Recognition of a Thalassospira glyoxalase by an antibody Fv

The surface that this antibody Fv covers on a glyoxalase from Thalassospira is built from two helical segments, the loops that follow them and a neighboring stretch of strand. Small side chains and backbone groups lie there among aromatic, polar and charged residues.

Target sequence: MYCHDIDAMVAFYSTHFGYQAFTRDGDRIVELRRADGGLILMLHPAGKGQKAGQSLIKLVFDVEDVESTRNTLIKAGVDVGPIHQADNYQFANLKDPAKNSVSISSRAFA

Starting Fv: VH: QVQLVQSGAEVKKPGASVKVSCKAFGYKFLWHLIHWVRQAPGQGLEWVGWIIPYNGNTNYAQKFQGRVTMTRDTSISTAYMELSRLRSDDTAVYYCARQFFLGGGFDIWGQGTMVTVSS VL: DIQMTQSPSSVSASVGDRVTIACRASESILYDLNWYQQRPGKAPQLLIYAASNLASGVPSRFSGSGSGTDFTLTINSLQPEDFATYYCQQNSFLGSTFGGGTKLEIK

Co-folded model of the target and the binder:
Amino acid sequence: MYCHDIDAMVAFYSTHFGYQAFTRDGDRIVELRRADGGLILMLHPAGKGQKAGQSLIKLVFDVEDVESTRNTLIKAGVDVGPIHQADNYQFANLKDPAKNSVSISSRAFA
Amino acid sequence: QVQLVQSGAEVKKPGASVKVSCKAFGYKFLWHLIHWVRQAPGQGLEWVGWIIPYNGNTNYAQKFQGRVTMTRDTSISTAYMELSRLRSDDTAVYYCARQFFLGGGFDIWGQGTMVTVSS
Amino acid sequence: DIQMTQSPSSVSASVGDRVTIACRASESILYDLNWYQQRPGKAPQLLIYAASNLASGVPSRFSGSGSGTDFTLTINSLQPEDFATYYCQQNSFLGSTFGGGTKLEIK
């Protein structure tokens, strides 16, 4: 993931989604990993010509209770969109600090 | 060395305010939450609240709502807790602590700041 | 507000003993339970996070178990340096609550 503010991105994913940050000496990359496994996120410095939110990608995080998770994120200062009701699950959309699309979804538990 | 270093002991009168500082060393201050926890003499631990250093957002225990203000100065990697309208039962050691990630515990603690409130 | 009930409030034991400390939450907290050790005059130190994960640098004689409402800290083969007070903690963005503490005295 390319971003202009790596610190904001680390803080966001560590604080709200349980990622731990790993760095190597002399490397500009920050690796984000969860202790329980799953998708590794790698944060790269963006070039001056790279604009936030240019990717047609959405990161989806599985949560059992979308309303409760949304309330927690709002309390932590995250701007979260309205709850959308599908047939047997809910989801809500938000942006990370690099303006990438992110969702919290209960679909995995339906 | 990763550590949190707090300001020195304070003696205050009832009705006054106190502001305790907590300076981070050896890690990326912006990456991790800071919590404040107090401990009255001979008593257990009591959570006061948290602050997110990157955006300044806060959450306070209901008991302290309206009397506590948590702030930070990101340029000097320092968090602050201010408690106003002090009472004698606010006498305690006040700790700052880092939460490394969501679901983790408080892995680094400051040395504590004794705040004594006496008439 | 979630209440954390810790038992016993104190325990005396000998070096080499197995000690078990219980923590009960007033409602399910899933795995959001941490354990801390506090030696007299010192700040607390993290032992266990997320119910059962050993914190960095903590000896393997410490272990945590449980989920939901009932949690246990176990110290196998008690050592002299384990004389301290132990606290459980529920923690979430909505707030955090510590148990009342268990003072471990070594005979």

Numbering is sequential along each chain. Binder residues carry the label VH or VL, and unlabeled residues belong to the target. Each mutant is made from the current lead, the best design so far, and compared with it. All structures and binding effects here are computed, not measured.

In silico, VH I52→Y together with VH N57→Y should lower affinity for the target. Both sit in CDR-H2. VH Y52 keeps the isoleucine's contacts with T15 and A76 and adds a hydrogen bond to the backbone of A11. VH Y57 lies against A76 and G77 but gives up the asparagine's hydrogen bond to the K75 backbone, and VH W50 loses A76. Two new rings may crowd this loop, though neither can be blamed alone. The starting design remains the current lead.

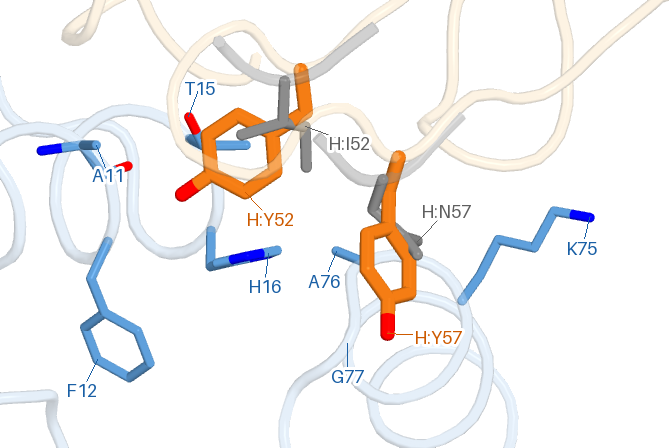
VH I52→Y and VH N57→Y near target A11, T15, K75, A76 and G77, with old side chains in gray, new ones in orange and target residues in blue. The close-ups each come from a single predicted structure, whose polar contacts are dashed; the description keeps to bonds found in a majority of the models.

The mutant VH F101→R, in CDR-H3, is predicted to outperform the current lead. The phenylalanine touches G18 and Q20, whereas the arginine touches only G18 and forms no salt bridge, so the contacts do not explain the gain. A flexible, charged side chain may simply suit a partly exposed site. The mutation is carried forward.

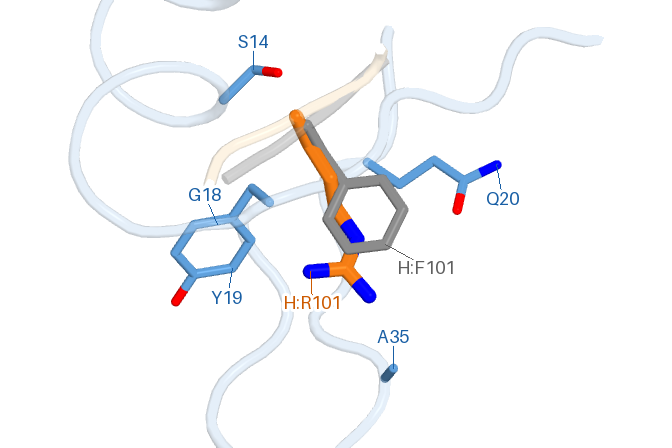
VH F101→R beside target G18, Y19 and Q20.

Calculations indicate that VH W31→Y with VH L33→Y strongly disfavors complex formation. In the current lead, VH W31 of CDR-H1 donates a hydrogen bond to D7 and rests against D7, V10, A21 and V30, while VH L33 meets T15. The mutant cannot be placed reliably on the target, so its contacts are unknown. Loss of the broad indole, added bulk beside T15, or both could be responsible.

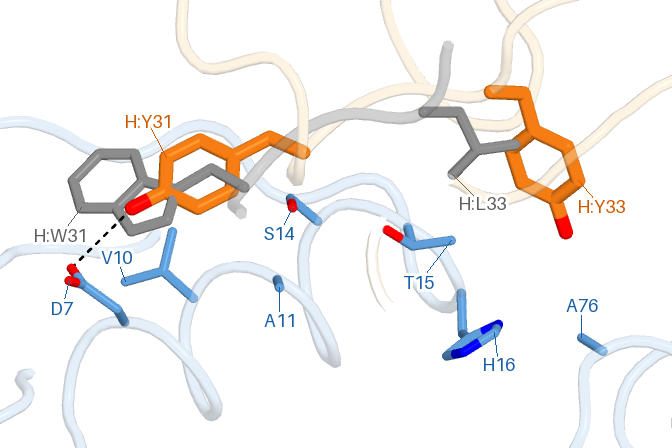
VH W31→Y and VH L33→Y with target D7, V10, A11 and T15.

For VH N57→F, the likely result is no real difference in predicted affinity. In the current lead the asparagine touches A76 without its earlier hydrogen bond. The phenyl ring covers both A76 and G77, but VH W50 loses contact with K75, and the two changes may offset each other. The asparagine stays.

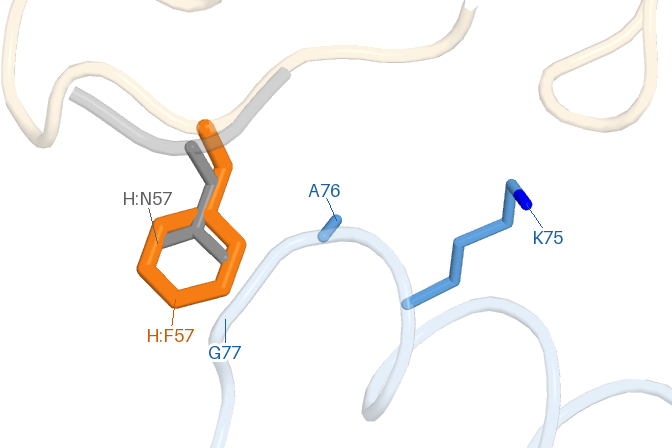
VH N57→F beside target K75, A76 and G77.

Introducing VH N59→L and VH L102→Y is expected to lower binding. Leucine cannot reproduce the hydrogen bond from VH N59 to K75 and finds no lasting contact, and VH W50 also parts from that lysine. VH Y102 preserves the main-chain hydrogen bond with S14 and the contact with G18, but exchanges H16 and F17 for T15. Either loss could account for the result, and the pair is set aside.

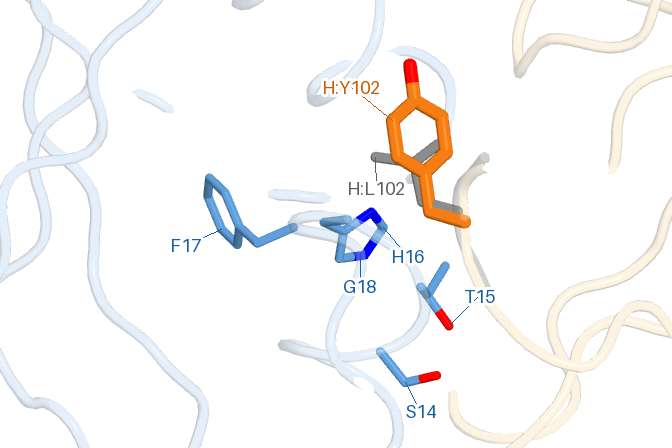
VH L102→Y with target S14, T15, H16, F17 and G18.

In silico, VH I52→F should sharply lower affinity. The isoleucine sits against A76, and with phenylalanine in its place the model gives no trustworthy arrangement of the complex. Taken with the earlier mutant bearing tyrosine here, this suggests that the space accommodates a compact aliphatic group better than an aromatic ring. The isoleucine is retained.

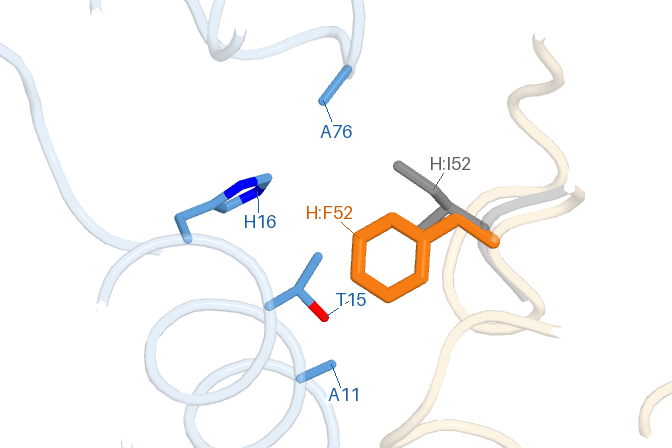
VH I52→F among target A11, T15, H16 and A76.

Set against the current lead, the mutant combining VH L33→Q and VH N57→F comes out ahead in the predictions. Glutamine touches T15 as leucine does, and the phenyl ring again spans A76 and G77 while VH W50 loses K75. Nearby, VH I52 gains T15 and VH Y54 gains F12. Because VH N57→F alone is neutral, the gain appears to need the glutamine, by itself or in concert with the ring. Its amide may be a better neighbor for the threonine hydroxyl, although no hydrogen bond is seen. Both mutations are carried forward.

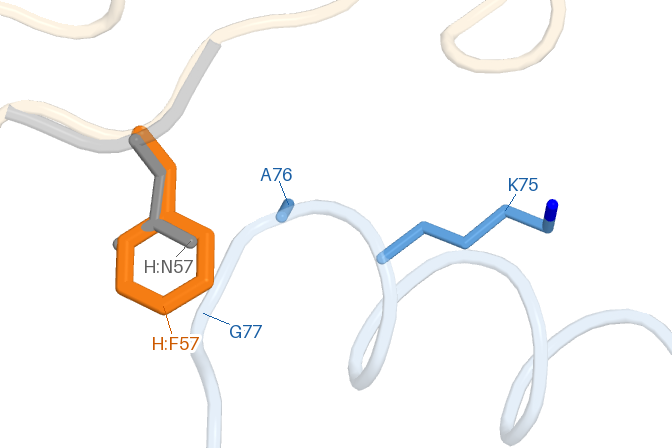
VH N57→F shown with target K75, A76 and G77.

Calculations indicate that VL F93→L, in CDR-L3, favors complex formation. The phenylalanine reaches T15, T72 and A76. Leucine keeps only T72, and its neighbor VL L94 now meets that threonine too. The smaller side chain may let the loop settle more comfortably against the helix, even though it touches less of the target itself. This mutant becomes the current lead.

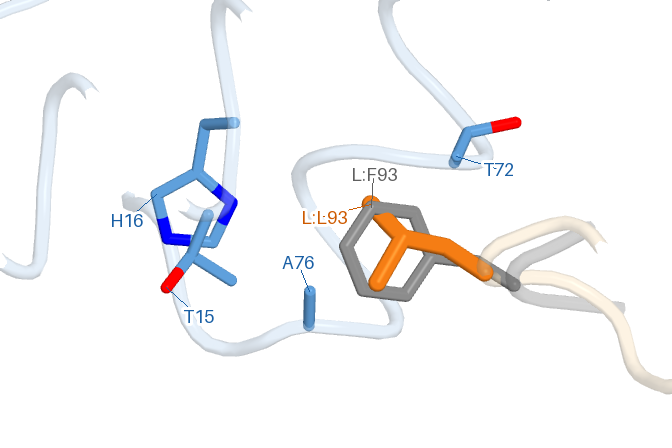
VL F93→L near target T15, H16, T72 and A76.

The computed reading of VH F100→L is that it probably makes no real difference to affinity. The phenylalanine only grazes S14 and Q20. The leucine forms a hydrogen bond to S14 through its backbone, and VH R101 picks up Q20. Since that bond uses main-chain atoms, the ring at this CDR-H3 position seems to contribute little. The current lead is unchanged.

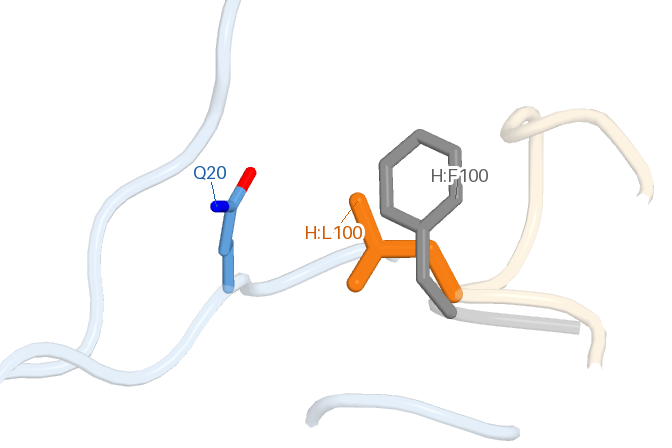
VH F100→L beside target Q20.

Introducing VH R101→Y and VH L102→F is predicted to lower binding greatly. The arginine, which in the current lead lies against Y19, gives way to a tyrosine touching S14, Q20 and A21. VH F102 holds the main-chain bond with S14 but leaves H16 and F17 for T15 and G18. A new backbone hydrogen bond from VH W31 to S14 does not compensate. The result fits the earlier preference for arginine over a ring at VH 101, but the two effects cannot be separated, and neither mutation is kept.

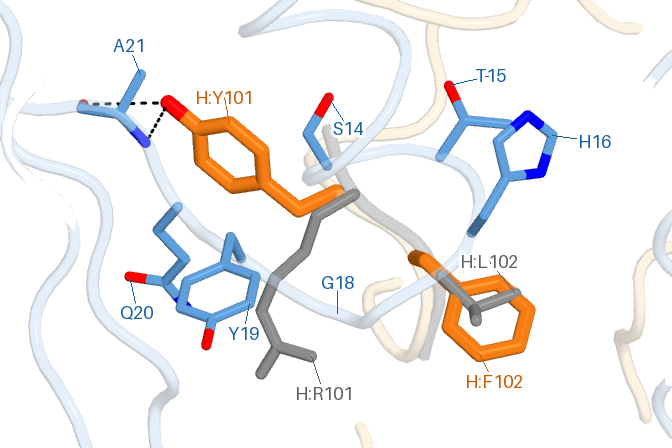
VH R101→Y and VH L102→F with target S14, T15, G18, Y19, Q20 and A21.

In silico, VH W31→L should reduce affinity by a large margin. No dependable bound structure emerges, and here the tryptophan is the only residue changed. Leucine is hydrophobic, but it has no side-chain donor for D7 and is probably too small to span V10, A21 and V30. The indole, which does both jobs, appears to anchor the interface and is retained.

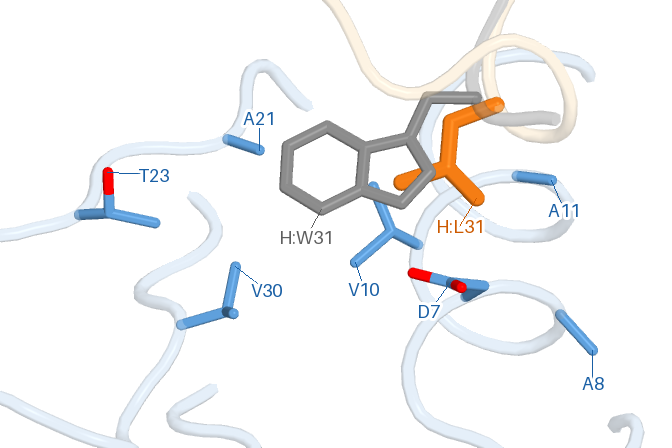
VH W31→L, with the mutant laid onto the earlier design's pose, near target D7, V10, A21 and V30.

The mutant carrying VH F57→W and VL L94→H is predicted to fall far behind the current lead. The tryptophan adds K75 to the contacts with A76 and G77, and the histidine stays on T72 while gaining a hydrogen bond to it. Only the contact between VH N59 and K75 disappears, so the contacts give little account of so large a loss. Crowding by the indole or the cost of burying a polar imidazole may contribute. Both mutations are dropped.

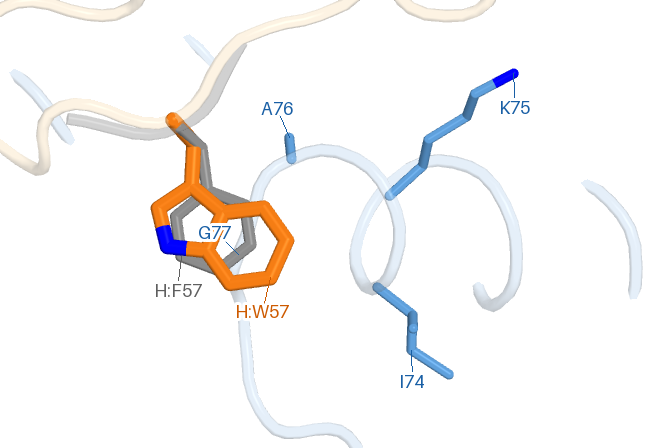
VH F57→W beside target I74, K75, A76 and G77.

Calculations indicate that VH Y54→V is roughly neutral toward complex formation. The CDR-H2 tyrosine touches A11 and F12 and forms a hydrogen bond to H16, whereas valine sits against A8 and A11. VH Q33 and VH I52 lose T15, but VL L93 gains it, VH W50 regains K75, and the VH F100 backbone bonds to S14. These adjustments may make up for the missing ring and hydroxyl. The current lead keeps its tyrosine.

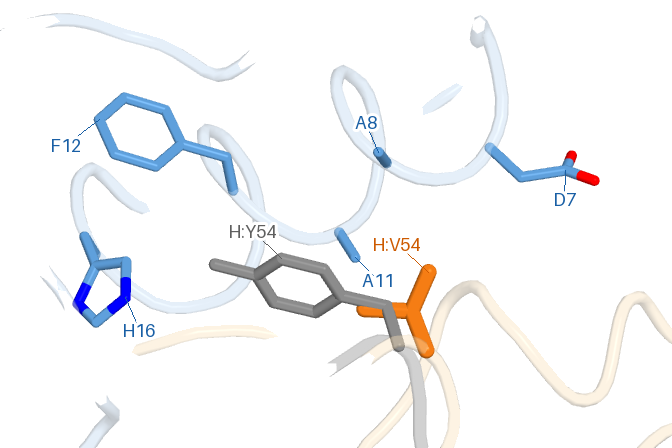
VH Y54→V with target A8, A11, F12 and H16.

For VH F57→N with VH Q99→N, the prediction is a probable large loss of affinity. VH N57 still touches A76 and G77 and recovers the hydrogen bond to the K75 backbone, while VH 99 has no persistent target contact before or after. The contacts leave the loss unexplained. Shortening VH Q99 might disturb the support of CDR-H3, or the phenyl ring might matter more in this background than when first tested. The pair is not adopted.

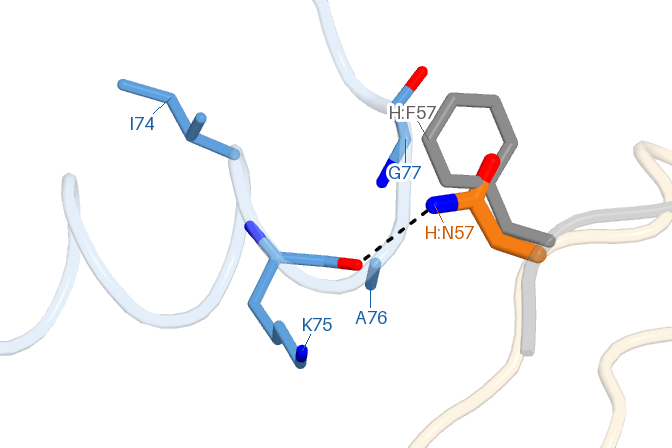
VH F57→N near target K75, A76 and G77.

Introducing VH L102→Y by itself is expected to lower binding. The main-chain bond with S14 survives, but the side chain moves from H16 and F17 to T15, and a new contact between VL L94 and K75 does not restore the balance. This mutant isolates a change previously seen in a pair, and suggests that the branched leucine fits the end of the helix in a way a flat ring cannot. The leucine stays.

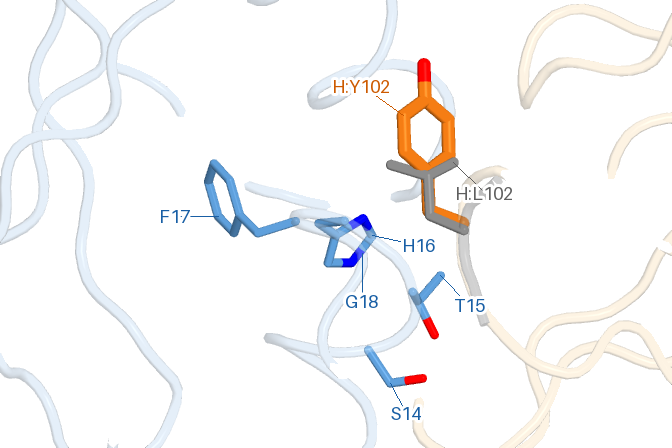
VH L102→Y beside target S14, T15, H16 and F17.

In silico, VH R101→G with VH L102→Y should lower affinity severely. Glycine only brushes G18 and Y19, where arginine rests against Y19. The tyrosine shifts its main-chain bond from S14 to G18 and leaves H16 and F17 for R34, A35 and D36. Meanwhile the VH W31 backbone bonds to S14, and VH F100 meets Q20. The loss exceeds that of the tyrosine alone, perhaps because glycine loosens the loop and lets it slip out of register. The current lead stands.

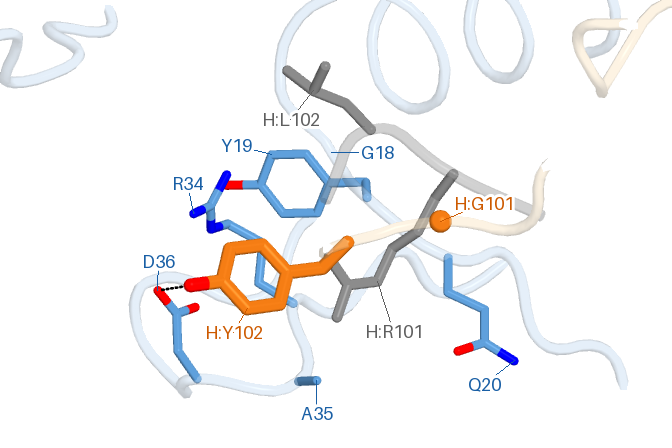
VH R101→G and VH L102→Y, with the old binder laid onto the new pose, near target G18, Y19, R34, A35 and D36.

The mutant VH W31→I with VH R101→A is predicted to trail the current lead by a wide margin. Isoleucine retains only V10 from the tryptophan's site, and alanine trades the contact with Y19 for glancing approaches to S14, G18, Y19 and Q20. VH K28 forms a salt bridge with D7 and VH F100 gains Q20, while VH N59 loses K75. Removal of the indole is a plausible cause, given VH W31→L, though the alanine may share in it. Neither mutation is kept.

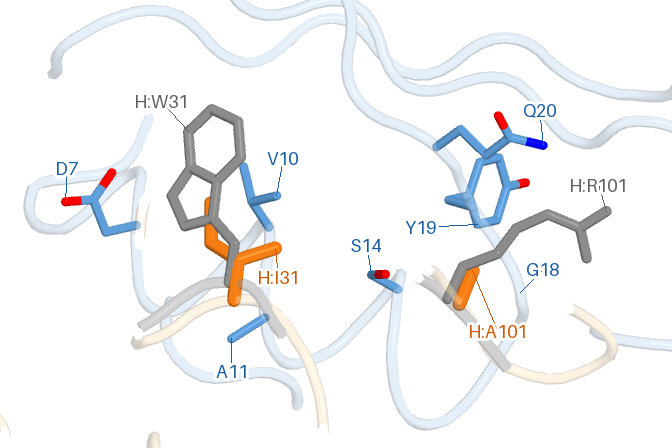
VH W31→I and VH R101→A with target D7, V10, G18, Y19 and Q20.

The best design of the series carries VH L33→Q, VH N57→F, VH F101→R and VL F93→L. It is predicted to be far better than the starting Fv, and its interface is modelled with confidence.

Final Fv: VH: QVQLVQSGAEVKKPGASVKVSCKAFGYKFLWHQIHWVRQAPGQGLEWVGWIIPYNGFTNYAQKFQGRVTMTRDTSISTAYMELSRLRSDDTAVYYCARQFRLGGGFDIWGQGTMVTVSS VL: DIQMTQSPSSVSASVGDRVTIACRASESILYDLNWYQQRPGKAPQLLIYAASNLASGVPSRFSGSGSGTDFTLTINSLQPEDFATYYCQQNSLLGSTFGGGTKLEIK

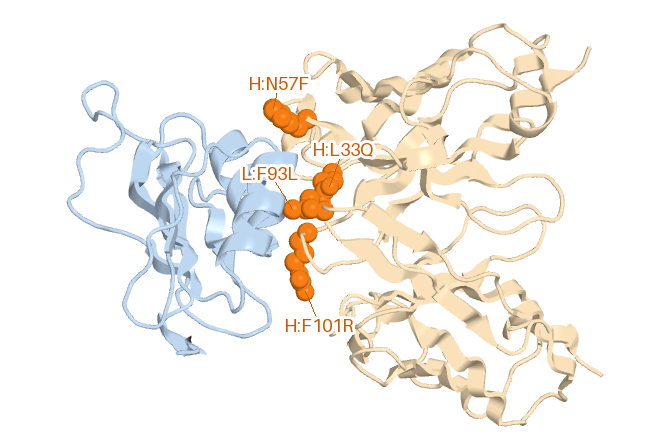
The whole final complex, with the target in pale blue, the binder in pale orange and the side chains that differ from the start as orange spheres.

On this target, the predictions favor an interface carried by tryptophan at VH 31, which bonds to D7 and covers V10, A21 and V30, and by compact aliphatic side chains at VH 52 and VH 102. Isoleucine suits the first, between T15 and A76, and leucine the second, against H16 and F17 with its backbone bonded to S14. Around these, they favor arginine at VH 101, leucine at VL 93 beside T72, and glutamine at VH 33 in company with phenylalanine at VH 57. VH 54 tolerates valine and VH 100 tolerates leucine.

The changes to avoid, by the same predictions, are smaller residues at VH 31 and aromatic rings at VH 52, VH 101 and VH 102. Added bulk and extra hydrogen bonds are unreliable guides on this surface, where the favored side chain is often the one that touches less but appears to fit better.